The target was a tetratricopeptide repeat protein from Cryptobacteroides.

Target sequence: MTEKSSNNEPGSAAQWYDLGCIYRKRGEFGHAVNAFRTAAEVAGEQLALLEDGPEKKALSAIREKAEASVGLVLRITGFVNKDLMNP

Starting binder sequence: SSEKEEIKRSRSRAKRAAKKVKDYLIKNAKSEEERKRAERFYKKFLDFLEKHKDSLDLVETKLALAEKLESKTEKADKDKPLTLDELLEDIRNQ

The two are predicted to dock like this:
């Protein structure tokens, strides 16, 4: 197993989620959605390996809020467009 | 509380940015329909902020949208002003 430092990208679900929040606050909504989706994917892979307990519960919460954040960004950017493009 | 104060500041910033976007669109509108769409954009923006005045995440995301739109109007070529549709489509491709 090759040890690799992830100094340029997040490695954990929480780190991907935090990056998504940064992109969202900057108005970089495509990057935000990508980061939130990645957080949910990483969390889901790790959840499959965990037994019930506090660690699994915490990671499940990260996945849930990452998925909710994708929906939030898409709704907010799409909602404004839909209202204005639907006479 | 500190979160309530942050929401209030974010709402104020978002309203200011959205108003500047509306004013830009009205100044450059080529038809009554374009002017009415700009006014509807602003009214719906304000309605959203009022509906969700207790959610920091929703207010901050709407603020980010408004400030991004404002920034694009400020950087636009004065000889080729942007329409509302153009502003919104560009935002989605970030």
């Amino acid at each position: 197993m090759t040890e690799k430092s992830s100094n340029n990208e997040p490695g954990s679900a929480a780190q991907w989620y935090d990056l998504g929040c940064i992109y969202r606050k900057r108005g970089e909504f495509g990057h935000a959605v990508n980061a939130f989706r990645t957080a949910a994917e990483v969390a889901g892979e790790q959840l499959a390996l965990l037994e019930d307990g506090p660690e699994k519960k915490a990671l499940s919460a990260i996945r849930e809020k990452a998925e909710a954040s994708v929906g939030l960004v898409l709704r907010i950017t799409g909602f404004v467009n839909k209202d204005l493009m639907n006479p | 509380s500190s979160e309530k104060e942050e929401i209030k500041r974010s709402r104020s910033r978002a309203k200011r940015a959205a108003k500047k976007v509306k004013d830009y669109l009205i100044k450059n509108a080529k038809s009554e329909e374009e002017r009415k769409r700009a006014e509807r954009f602003y009214k719906k923006f304000l309605d959203f902020l009022e509906k969700h005045k207790d959610s920091l995440d929703l207010v901050e995301t709407k603020l980010a949208l408004a400030e991004k739109l404002e920034s694009k109007t400020e950087k636009a070529d004065k000889d080729k002003p942007l329409t509302l549709d153009e502003l919104l489509e560009d935002i989605r491709n970030q």

All structures and binding changes here were predicted by a computational model, and none was measured.

With D57→H + R92→Q in place, the target was predicted to be engaged about as well as by the parent sequence, here the starting binder. Position 57, on the binder's third helix, gave up a salt bridge to target R24, while position 92, on the fourth, traded contact with target N81 for a hydrogen bond to target T77. Binder E60 also paired with target K25, so the gains may have offset the losses.

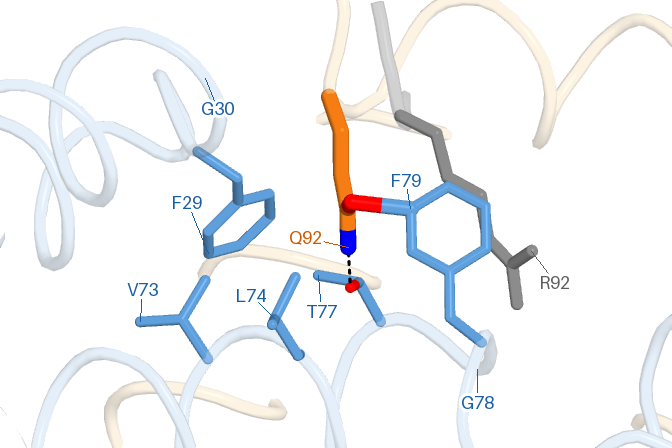
R92→Q near target F29, G30 and T77, with the old side chain gray, the new one orange and target residues blue. In every panel, a dashed line is a polar contact in that particular model; the discussion ignores those that don't recur across predictions.

When R40→H was assessed, the modelled binder performed like the parent sequence. The arginine, on the second helix, had only grazed target D83, L84 and N86, and histidine grazed just D83, so there was apparently little to lose.

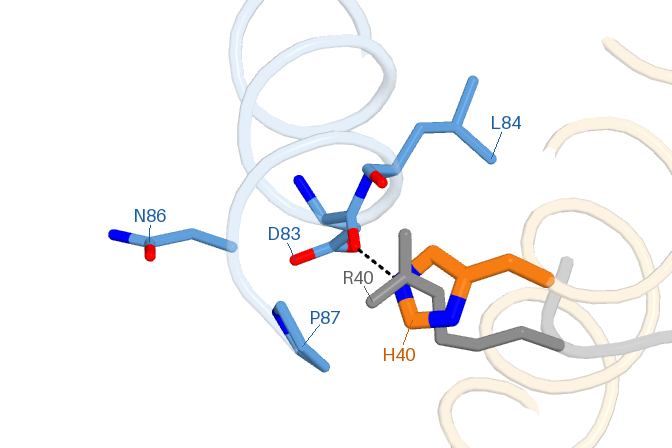
R40→H beside target D83, L84, N86 and P87.

Against the target, T61→S made for an essentially unchanged binder in the prediction. Serine kept this third-helix position's hydrogen bond to target R24 but, lacking threonine's methyl group, no longer rested against target L72 and I76. The hydroxyl may have been the more useful part of the side chain.

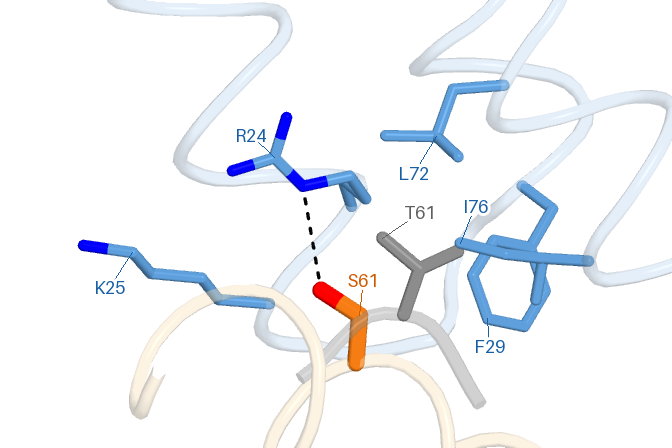
T61→S with target R24, L72 and I76.

E60→K + D85→E was computed to be neutral for binding. E60, on the third helix, had only brushed target R24 and K25, and lysine made no lasting contact. Neither acid at fourth-helix position 85 held the target.

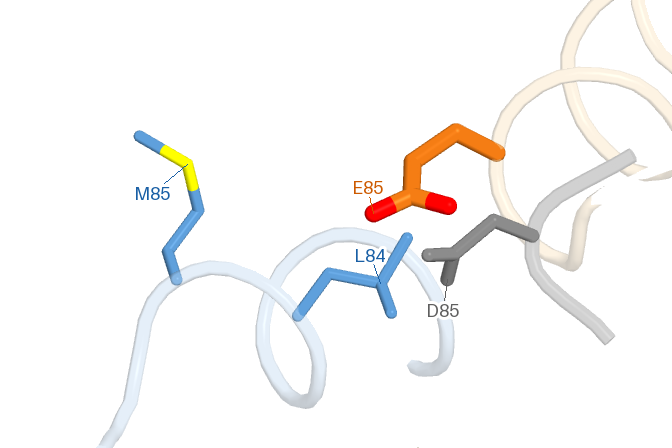
D85→E near target L84 and M85.

Once R40→A was introduced, the predicted interaction persisted largely unaltered. Alanine gave up arginine's faint contacts, while binder E60 paired with target K25 and binder L88 met target L84. The long basic side chain again seemed dispensable.

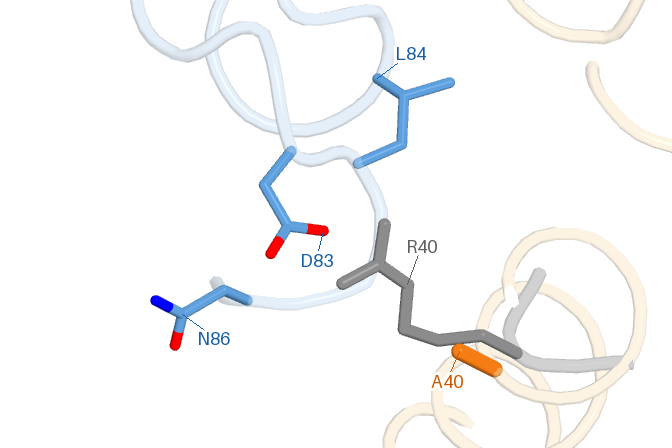
R40→A near target D83, L84 and N86.

With R40→I + D85→E in place, the modelled binder engaged the target as well as the parent sequence did. Isoleucine found no steady partner, and although E85 now lay against target M85, that contact brought no evident benefit.

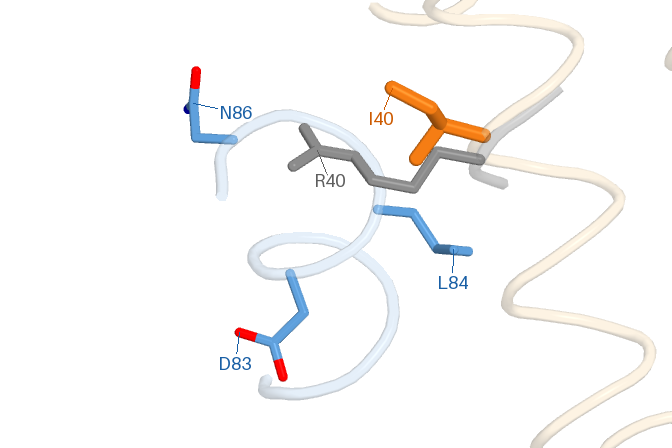
R40→I near target D83, L84 and N86.

The K62→E + L84→G mutant was predicted to perform like the parent sequence. Third-helix position 62 only skimmed target I76 with either charge, and binder position 84 went from no stable contact to grazing target M85. The binder shifted, losing the bridge from its D57 to target R24 but bringing its F48 against target R75 and its L65 against target I76, perhaps an even exchange.

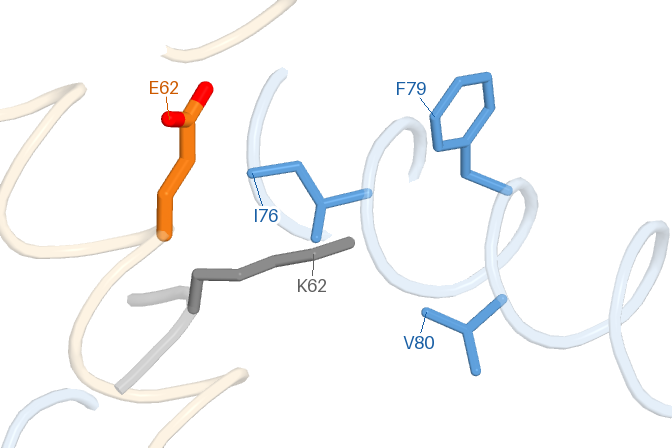
K62→E near target I76, F79 and V80.

Against the target, R40→D + T73→A made for a better predicted binder, and this mutant became the parent sequence. Neither D40 nor A73, on the third helix, held the target, though binder D57 gained a backbone hydrogen bond to target R24. Removing arginine had not helped in earlier mutants, so the acid or the alanine may have acted indirectly. The contacts did not reveal which, or how.

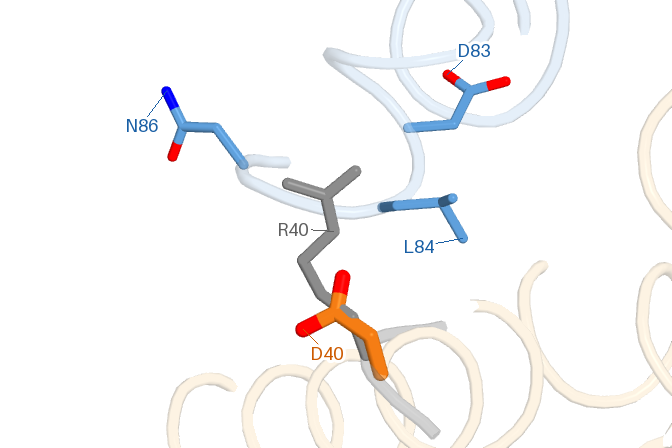
R40→D near target D83, L84 and N86.

L58→V + E60→K was unfavorable for predicted binding. Valine, on the third helix, still touched target L72, as leucine had. In this parent sequence, however, E60 formed a salt bridge with target R24, which lysine could not, and binder D57 and T61 also lost hydrogen bonds to that arginine. Charge reversal may have become costly now that E60 had a partner, although the shorter valine could have contributed.

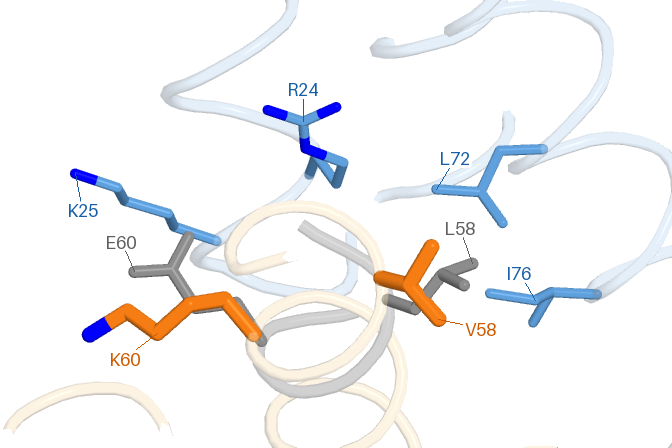
L58→V + E60→K with target R24, K25, L72 and I76.

Once K68→R was introduced, the modelled interaction strengthened, and the replacement was carried forward. Lysine, on the third helix, had simply leaned on target G27, whereas arginine hydrogen-bonded to that loop residue's backbone. Its longer reach and branched donor group plausibly suited the exposed backbone at a glycine. Binder I91 also gained contact with target T77.

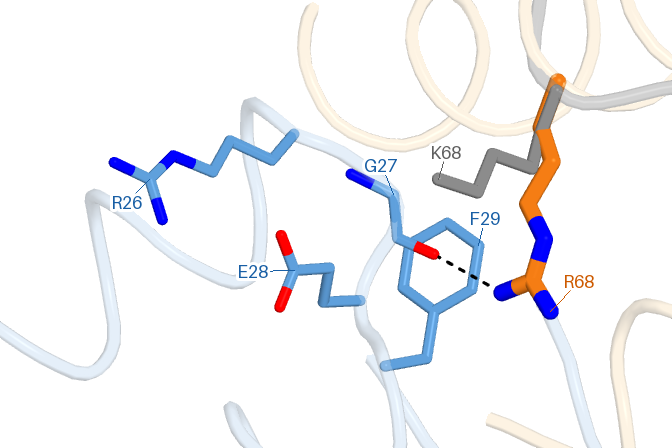
R68→R's site, showing the K68→R replacement beside target R26, G27, E28 and F29.

With E60→K + I91→V in place, the target was predicted to be engaged far worse than by the parent sequence. Lysine again forfeited the bridge to target R24, along with contact to target K25. Valine, on the fourth helix, kept target F29 but no longer reached T77, and the binder shifted. Loosening both sites together could explain the size of the drop.

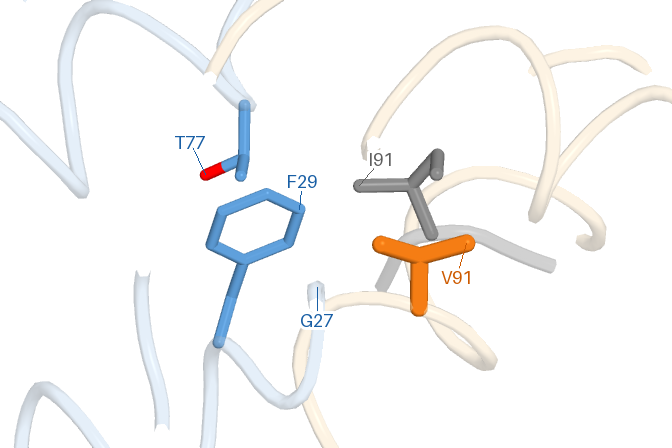
I91→V with target G27, F29 and T77.

Assessed by the model, F48→L + I91→K badly underperformed the parent sequence. F48, on the second helix, had lain against target I76 and P87, and I91 against target F29 and T77. The mutant could not be placed reliably, so its contacts were unknown. Shrinking an aromatic side chain and putting a charge beside target F29 were both plausible causes.

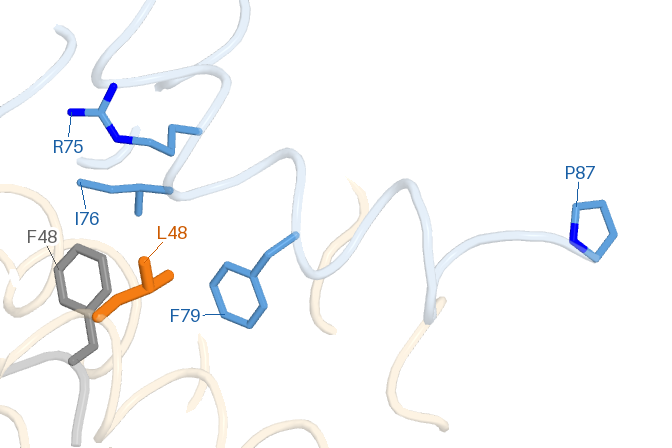
F48→L with target R75, I76, F79 and P87.

Against the target, H52→F + E60→K made for a far worse predicted binder, again with no trustworthy binding arrangement. H52, on the second helix, had only brushed target R75, while E60 had bridged to target R24. Losing that bridge was a likely contributor, but harm from the phenylalanine could not be excluded.

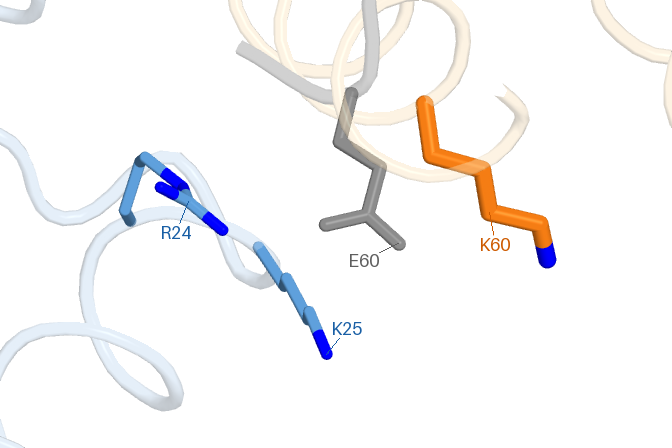
E60→K beside target R24 and K25.

D85→H + R92→N was neutral for computed binding. Position 85 exchanged a faint contact with target N81 for one with target M85. Position 92 left target N81 and hydrogen-bonded to target T77 and, backbone to backbone, to target G30. As with the earlier glutamine, a polar side chain there found other partners without a net gain.

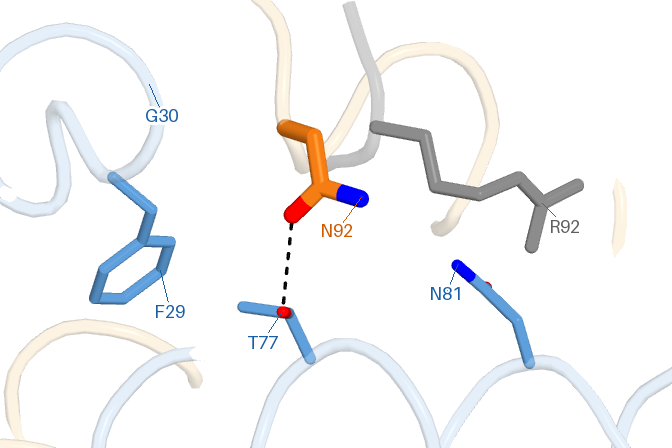
R92→N with target G30, T77 and N81.

Once A64→K + R68→K was introduced, the predicted interaction weakened. Alanine, on the third helix, had fitted against target K25 and F29, whereas lysine lay against target R26 and G27. The binder shifted and its E60 lost the bridge to target R24. Reverting position 68 removed the hydrogen bond to target G27 and undid an earlier gain, so the bulk and charge of K64 were not necessarily to blame.

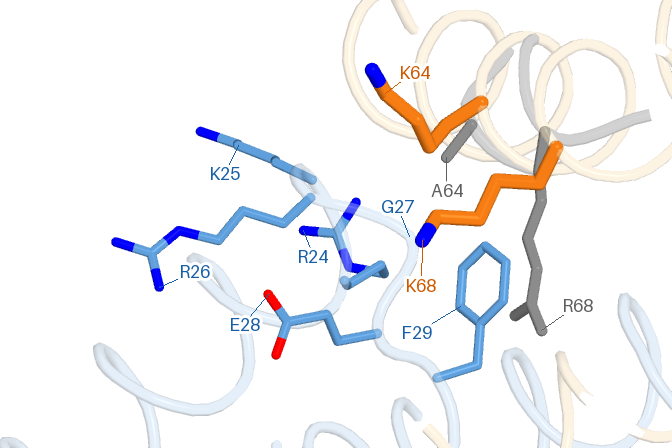
A64→K + R68→K along target K25, R26, G27 and F29.

With K62→I + D85→N in place, the modelled binder engaged the target far better, and it became the parent sequence. Isoleucine settled against target I76, which lysine had only skimmed, and asparagine left a faint contact with target N81 to rest on target M85. On the second helix, binder R37 and K44 gained hydrogen bonds to the backbones of target L84 and D83, respectively. Nonpolar I62 was the more appealing explanation, since E85 had reached target M85 without benefit, but neither replacement was tested alone.

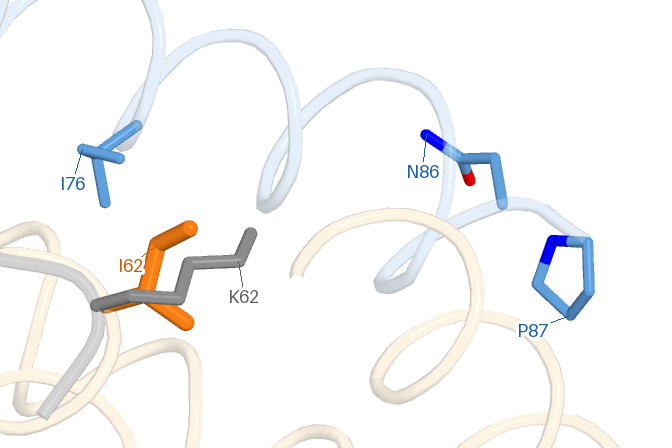
K62→I with target I76, N86 and P87.

The D57→H + R68→H mutant was predicted to fall far short of the parent sequence. H57 kept the backbone hydrogen bond to target R24 and touched target K65, but lost the salt bridge. H68 hydrogen-bonded to the backbone of target G27, which R68 by then only grazed. The binder shifted, and its R37 and K44 lost their backbone bonds to the target. Since D57→H had been tolerated in the first mutant, the damage may have depended on this parent sequence or on H68.

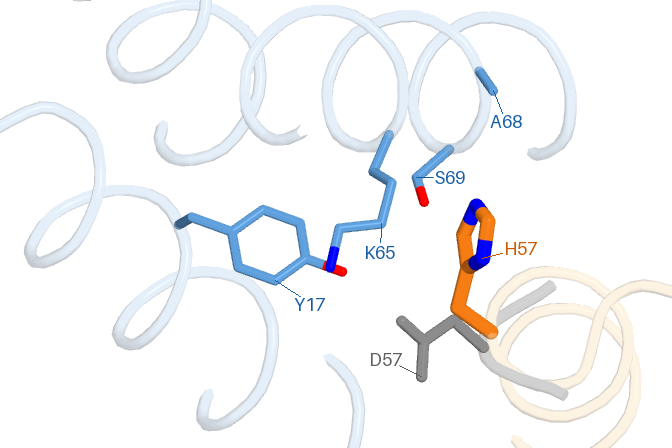
D57→H near target Y17, K65, A68 and S69, with the old binder laid onto the new pose.

The best design carried R40→D + K62→I + K68→R + T73→A + D85→N. It was predicted to bind far better than the starting binder, with a confidently modelled interface.

Final binder sequence: SSEKEEIKRSRSRAKRAAKKVKDYLIKNAKSEEERKRAEDFYKKFLDFLEKHKDSLDLVETILALAERLESKAEKADKDKPLTLNELLEDIRNQ

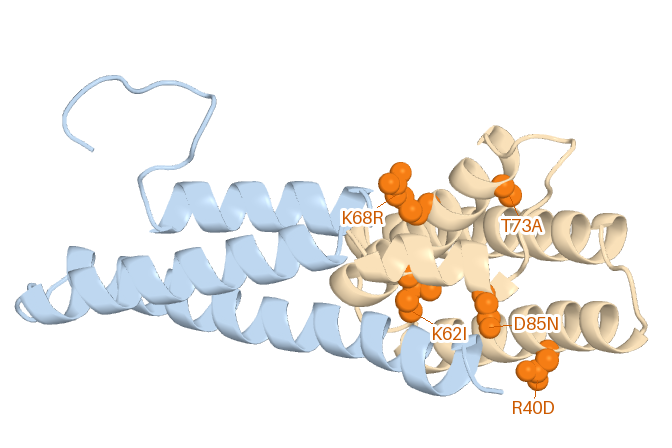
The final complex, with the target pale blue, the binder pale orange and side chains that differ from the start as orange spheres.

The predictions favored nonpolar cover for target F29, L72, I76, F79, V80 and L84. The binder supplied it through aromatic F41 and F48 and aliphatic L58, I62, L65, L88 and I91, although several of these were never varied. At target R24, they favored a hydroxyl at binder position 61 and acids at 57 and 60, though E60's bridge came and went. Around the edge, the best design had small A64 against target K25, N85 on target M85, and R37 and K44 bonding to the target backbone. Arginine was preferred to lysine at binder position 68, while 40 and 92 tolerated varied side chains.

The replacements to avoid were those in mutants predicted to bind worse, chiefly lysine at binder position 60 once the acid there was paired, a smaller or charged residue at 91, loss of the ring at 48, lysine at 64, and histidine at 57 and 68 together. Each came with a second replacement, so the individual costs remained uncertain.